# Design review: a minibinder against FlgN

The binder covered a long, largely hydrophobic stretch of helical surface on FlgN from Methylocapsa palsarum, rich in leucine and bordered by polar side chains.

Target sequence: MWNDRDTEANAAQGELRIILNAFINSVERLEEVLEHETILLKQHKPIALYDFNHKKSHGLLEFSRAMIALRALDPAAADSTANAPLIRLRSKLNENLTILQTHLEAVGAVAASIARAIQEHDSDGTYSQSINTNGRQR

Starting binder, 64 residues: MRRLRRRLLMDLYDYLKQVYFVFFLYEMIDPDGDGDDDSIRELLEEFEKFQSELERELREEEER

This is the structural model for those sequences.
Amino acid sequence: MWNDRDTEANAAQGELRIILNAFINSVERLEEVLEHETILLKQHKPIALYDFNHKKSHGLLEFSRAMIALRALDPAAADSTANAPLIRLRSKLNENLTILQTHLEAVGAVAASIARAIQEHDSDGTYSQSINTNGRQR
Amino acid sequence: MRRLRRRLLMDLYDYLKQVYFVFFLYEMIDPDGDGDDDSIRELLEEFEKFQSELERELREEEER
């Protein structure tokens, strides 16, 4: 009787440990992707946006599977152990979001400048109707 | 210049996809979020408006 309960508790504890390690590993992989992209964006280095979109999608799938498995097994025990990795991940997400917003604004401004330059150069274009190009600038 | 503008618009779309992945991760980390999520929801709404404008510009560029 006692041996059966001890064996069952040990097996459940072993399963939780495996699932928790898989969860922690998935968080670390996402952190590495986010940190790498954030560093490149902050240093204005060339970035392969497609590669990072792919890596984020893959990391998200791994994380989702691990989170579902962890919560299905023991949500209370999971919360106490997963808390620190999730806090760290959230910090990396905040940094990544902030730098992405900055780059969106910068690239958007360049795209708008180029759109204006195209309209000024090609003034007989078919879709440049009623766009107010007063030309008072410079 | 049209080719460069189209390339930049596509790059913007790829940036937006990365932003949406970040919001999706926020949702998975804290699906029950409390009132502090109001600022995240407002930010998501701003990106959705930006995406709608970007998709309109991409359609206009293809129709030229």

The binder's first helix ran from target Ile114 and Ile118, past Leu104 and Leu97, to Leu60 and Phe63. Its second helix added Phe47 and Phe50 against target Leu104. All structures and outcomes here came from computation, with no assay behind them. Each trial was compared with the best design up to that point, called the reference.

## 1. Phe47Ile

With Phe47Ile in the binder, the complex was predicted to be far less stable. Phe47 had rested on target Leu104, and the variant could not be placed reliably. The shorter, branched isoleucine may have failed to fill the ring's space.

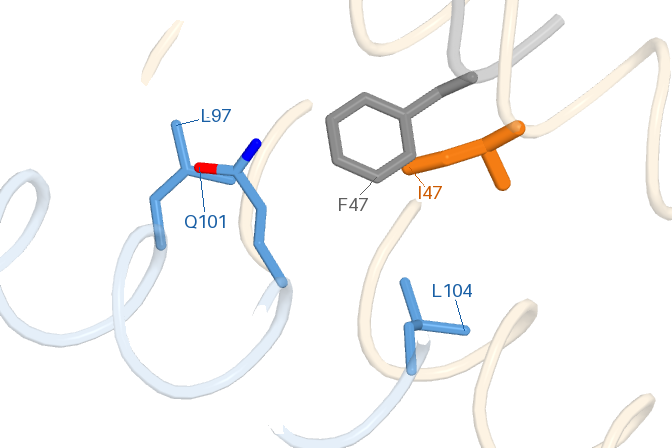
Phe47Ile overlaid on the earlier pose, with the old side chain gray, the new one orange, and target Leu97, Gln101 and Leu104 blue. The close-ups each come from a single predicted structure, whose polar contacts are dashed; some don't hold up in repeat predictions, and the text doesn't count them.

## 2. Tyr15Phe

As a result of Tyr15Phe, predicted affinity fell sharply. Tyr15 had sat among target Leu41, Leu49, Leu100, His103 and Leu104. Removing only its hydroxyl left no dependable binding mode, which those packing contacts did not explain.

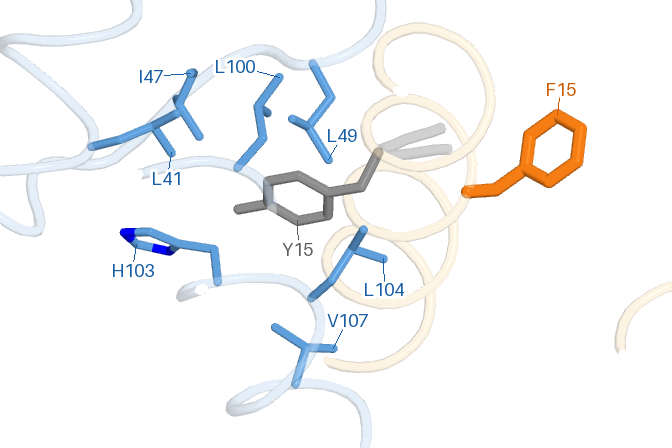
Tyr15Phe overlaid on the earlier pose, near target Leu41, Leu49, His103 and Leu104.

## 3. Tyr15Trp+Ile40Gly

With Tyr15Trp+Ile40Gly applied, modelled binding was greatly reduced, and the binder's position became uncertain. Tryptophan may have crowded the leucine-lined site of Tyr15. Binder Ile40 had no consistent target contact, but glycine could have destabilized the second helix. The effects could not be separated.

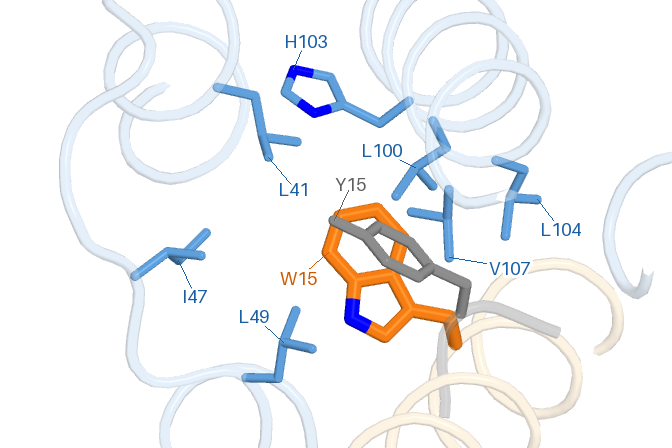
Tyr15Trp among target Leu41, Leu49, Leu100 and His103.

## 4. Leu12Met

The Leu12Met variant's predicted grip was tighter than before. Methionine kept leucine's contacts with target Leu104, Val107 and Gly108, and its flexible chain perhaps fitted better over the glycine. Target Asn53 gained a hydrogen bond from binder Gln18 and lost one from the backbone of binder Asp14, while binder Asp11 left target Leu49. This design became the reference.

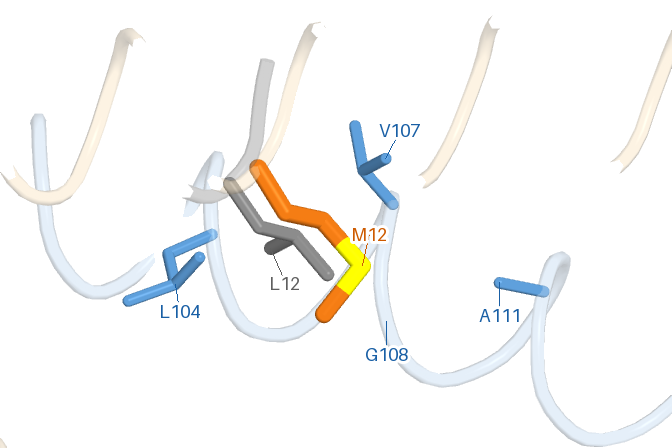
Leu12Met beside target Leu104, Val107, Gly108 and Ala111.

## 5. Phe21Asn

Once the binder acquired Phe21Asn, the computed complex was much less stable and had no well-defined arrangement. The ring had lain against target Lys56, whose long aliphatic stem probably suited it better than it did a small polar amide.

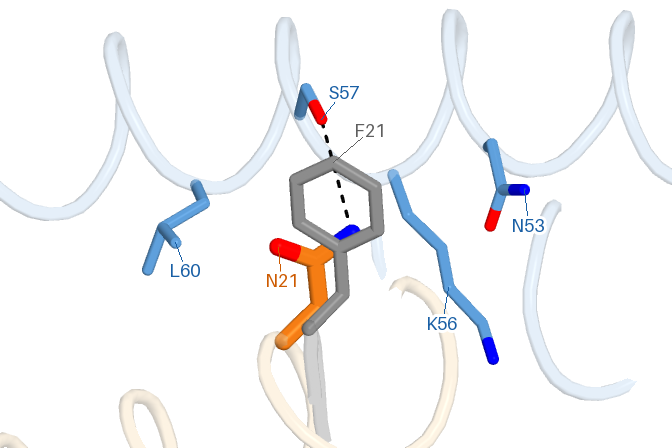
Phe21Asn near target Asn53, Lys56, Ser57 and Leu60.

## 6. Phe24Tyr+Leu25Lys

Following Phe24Tyr+Leu25Lys, expected affinity dropped steeply, and no convincing complex emerged. Phe24 had touched target Leu60, while Leu25 had nestled among target Leu30, Leu60, Phe63 and Leu93. Burying a charge there was a plausible cause, although neither substitution was tried alone.

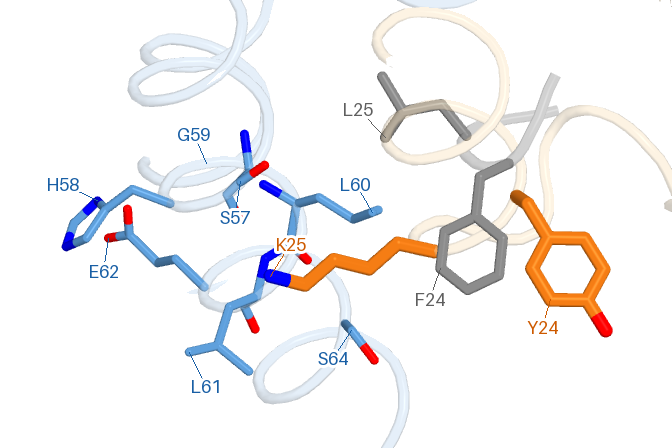
Phe24Tyr+Leu25Lys overlaid on the earlier pose, near target Ser57, Leu60, Leu61 and Ser64.

## 7. Met12Asn+Leu43Ser

With Met12Asn+Leu43Ser, binding was predicted to be far weaker, with no trustworthy placement. Met12 had covered target Leu104, Val107 and Gly108, whereas Leu43 had only grazed target Leu97 and Gln101. The polar replacements may have cost interface packing, the binder's own stability, or both.

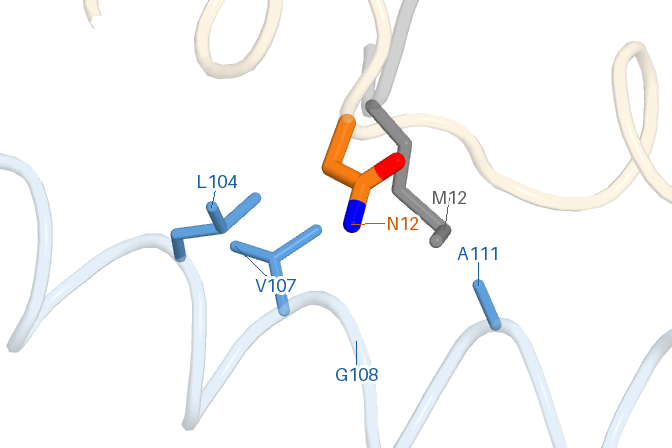
Met12Asn beside target Leu104, Val107 and Gly108.

## 8. Arg5Ile+Val22Met

The Arg5Ile+Val22Met variant's modelled grip was far looser, and its docking was unresolved. Arg5 had lain over target Ile114, Ala115 and Ile118, and Val22 against target Leu93 and Leu97. Methionine may have been too long for valine's space, but the change at position 5 could also have been responsible.

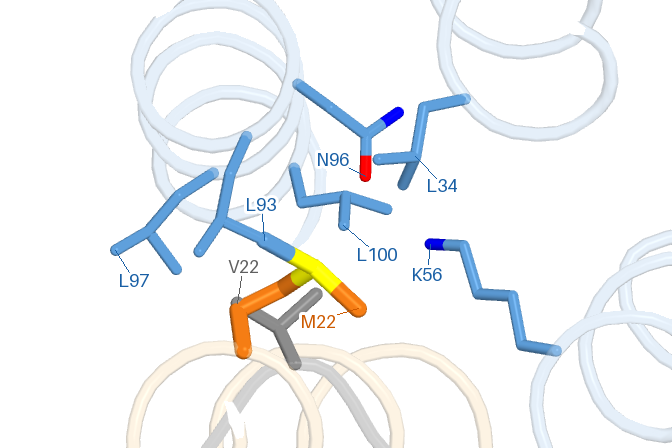
Val22Met among target Leu34, Leu93, Leu97 and Leu100.

## 9. Leu43Tyr

When the binder took on Leu43Tyr, the predicted complex became much less stable and lost its clear geometry. Leu43's marginal contact with target Leu97 and Gln101 offered little explanation, though a bulky ring might not have fitted there.

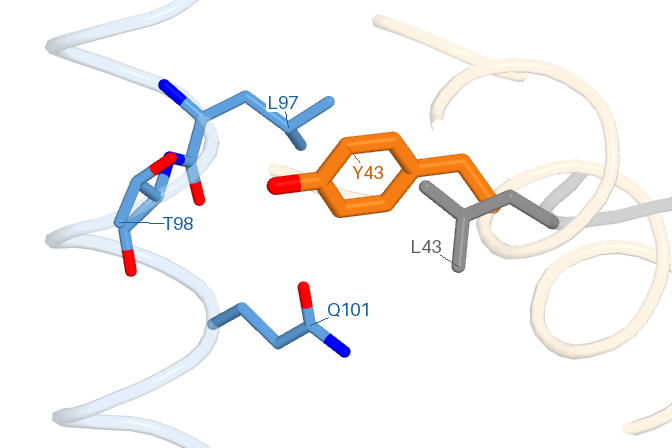
Leu43Tyr overlaid on the earlier pose, near target Leu97, Thr98 and Gln101.

## 10. Leu25Phe

As a result of Leu25Phe, computed affinity decreased greatly, and the binder found no reliable seat. Phenylalanine preserved hydrophobicity, so the likelier problem was its size or shape among target Leu30, Leu60, Phe63 and Leu93.

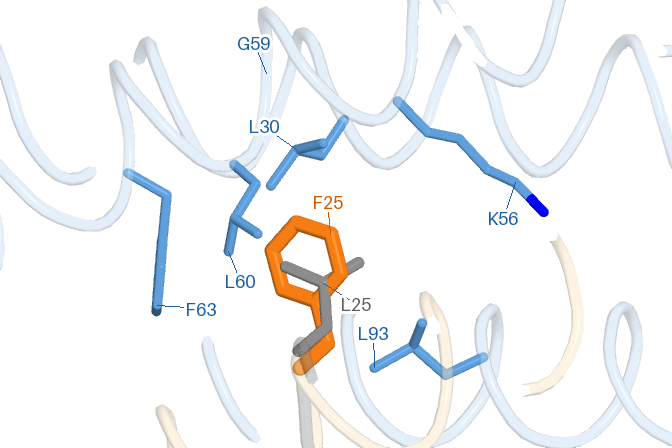
Leu25Phe among target Leu30, Leu60, Phe63 and Leu93.

## 11. Leu25Val

With Leu25Val applied, predicted binding was enhanced. Valine retained only target Leu93 from leucine's partners, while binder Phe21 now reached target Leu30. Binder Asp14 and Tyr15 lost packing on target Leu49 and Leu100, respectively, and binder Gln18 lost its hydrogen bond to the backbone of target Leu49. A smaller side chain may have let the helix settle more comfortably, consistent with the phenylalanine result. The new reference carried Met12 and Val25.

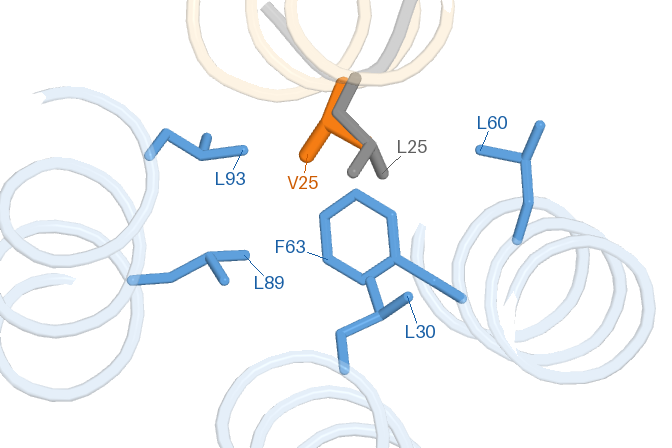
Leu25Val near target Leu30, Phe63, Leu89 and Leu93.

## 12. Val22Pro+Tyr26Lys

The Val22Pro+Tyr26Lys variant's expected hold was far looser, with no credible bound structure. Val22 had met target Leu93 and Leu97, and Tyr26 had leaned on target Leu93 while hydrogen-bonding to target Asn94. Proline probably disrupted the helix, and lysine may have replaced the ring poorly, but their shares remained unknown.

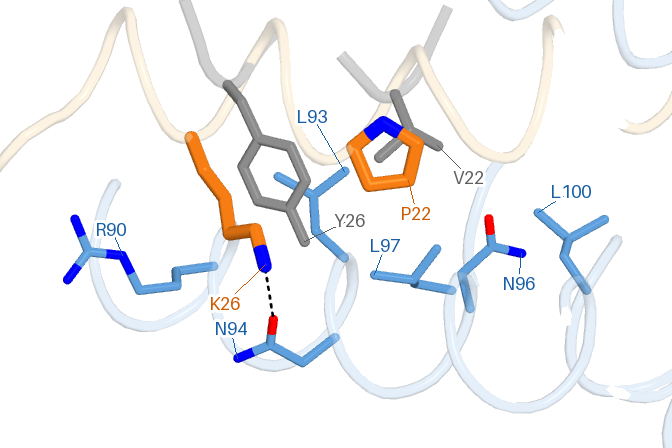
Val22Pro+Tyr26Lys beside target Arg90, Leu93, Asn94 and Leu97.

## 13. Arg5Tyr

With Arg5Tyr in the binder, the modelled complex was far less stable. Tyrosine kept arginine's contacts with target Ile114 and Ala115 and added Ala111 and Ile118. Farther along, binder Asp14 took over from Gln18 in packing on target Leu49 and hydrogen-bonding to target Asn53. Binder Tyr15 regained target Leu100, and binder Phe47 lost target Gln101. These mixed changes did not clearly explain the decline.

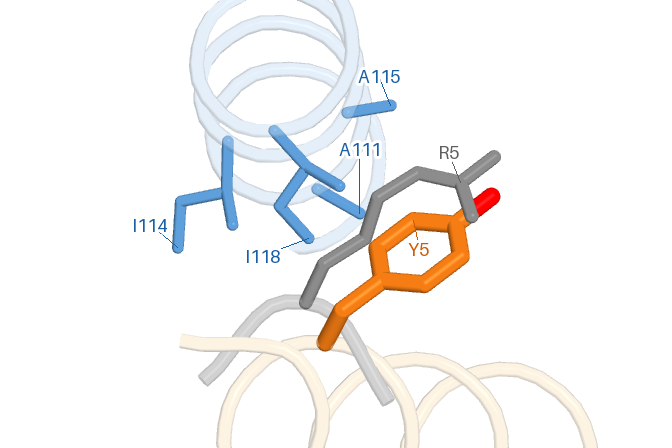
Arg5Tyr beside target Ala111, Ile114, Ala115 and Ile118.

## 14. Arg5Leu+Phe23Tyr

After Arg5Leu+Phe23Tyr, predicted affinity fell heavily. Leucine also extended position 5's reach to target Ala111 and Ile118. Tyr23 stayed on target Leu97 and added a hydrogen bond to target Gln101. However, binder Tyr26 lost its hydrogen bond to target Asn94, and binder Gln18 and Phe47 stopped packing against target Leu49 and Gln101, respectively. Those losses may have outweighed the gains, with neither substitution singled out.

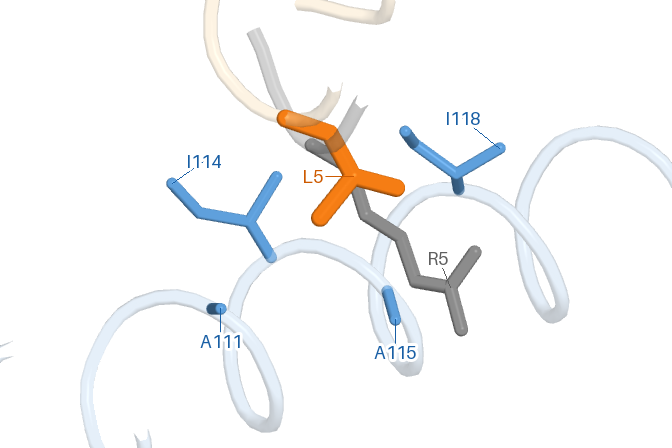
Arg5Leu beside target Ala111, Ile114, Ala115 and Ile118.

## 15. Arg5Tyr+Met28Ile

With Arg5Tyr+Met28Ile applied, computed binding was stronger. Tyr5 made the same contacts as in trial 13. Ile28 kept methionine's contacts with target Leu60, Phe63 and Ser64, added target Met67, and hydrogen-bonded through its backbone to target Arg71. Nearby, binder Phe24 and Val25 picked up target Leu60 and Phe63, respectively, although binder Ile29 left target Leu86.

Because Arg5Tyr alone had fared badly on the same reference, Met28Ile made the difference, perhaps by seating this end of the helix more snugly. It was never tried without Tyr5. Both substitutions entered the reference.

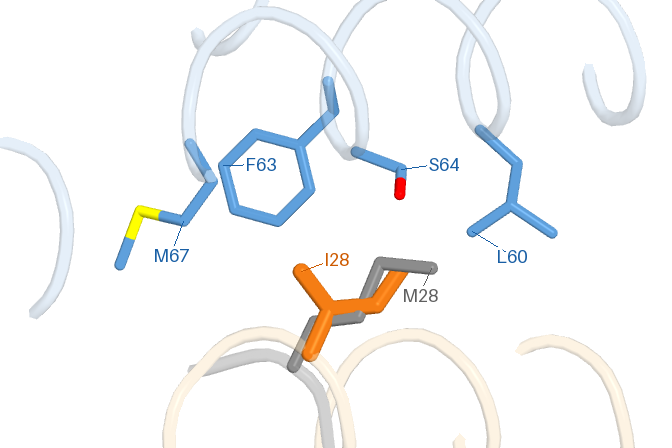
Met28Ile beside target Leu60, Phe63, Ser64 and Met67.

## 16. Tyr15Leu

The Tyr15Leu variant's predicted grip was about as tight as before. Leucine retained target Leu49, His103 and Leu104 but gave up Leu41, Val107 and the hydrogen bond to His103. Neither ring nor hydroxyl therefore seemed essential in this background, leaving the earlier phenylalanine result unexplained. The reference kept Tyr15.

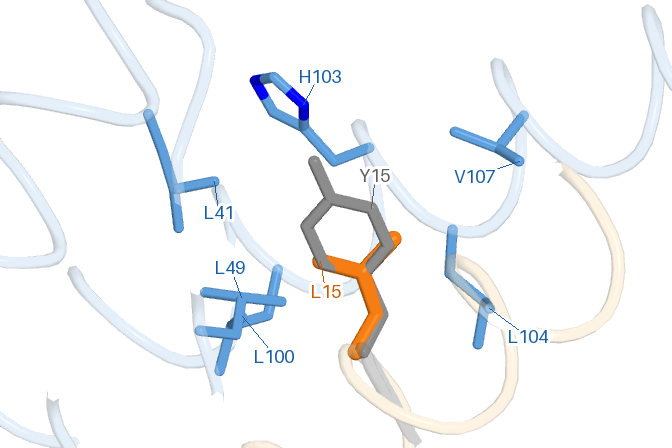
Tyr15Leu among target Leu41, Leu49, His103 and Leu104.

## 17. Tyr5Ala

Once the binder acquired Tyr5Ala, the complex was expected to be much less stable. Tyrosine had spanned target Ala111, Ile114, Ala115 and Ile118, whereas alanine merely brushed Ile114. Binder Arg2 also lost target Ile118 and its salt bridge to target Asp122. Uncovering this patch apparently cost more than new hydrogen bonds to target Glu37 and Asn53 returned.

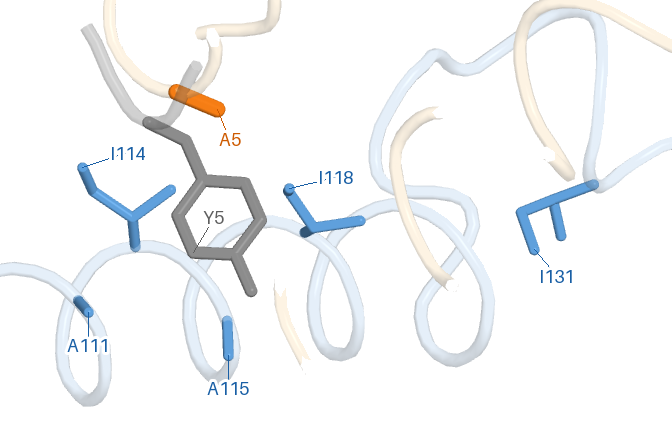
Tyr5Ala near target Ala111, Ile114, Ala115 and Ile118.

## The resulting design and what FlgN favors

The best design came from trial 15. It carried Arg5Tyr+Leu12Met+Leu25Val+Met28Ile and was predicted to bind far better than the start, with a confidently modelled interface.

Final sequence: MRRLYRRLLMDMYDYLKQVYFVFFVYEIIDPDGDGDDDSIRELLEEFEKFQSELERELREEEER

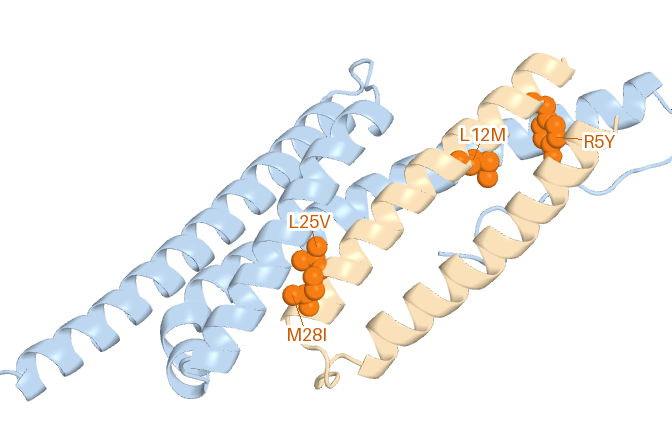
The whole final complex, with the target pale blue, the binder pale orange and side chains that differ from the start as orange spheres.

The predictions favored a long helix with a closely fitted hydrophobic face. They preferred flexible Met12 over target Leu104 and Gly108, compact Val25 by target Leu93, and branched Ile28 by target Phe63 and Met67. Alongside Ile28, position 5 did much better with tyrosine than alanine, although introducing tyrosine alone was harmful. Position 15 accepted tyrosine or leucine in the final background, while phenylalanine failed in the starting one.

The predictions also favored keeping binder Phe21 and Phe47 aromatic and Leu43 unchanged. Binder Val22 supplied compact central packing, while Gln18, Tyr26 and Arg2 made polar links along the target's border. The changes to avoid were extra bulk at position 25 and a small polar residue at 21. On the weaker evidence of paired substitutions, the predictions also disfavored polar or charged residues at 12 and 25, and proline or glycine within the helices.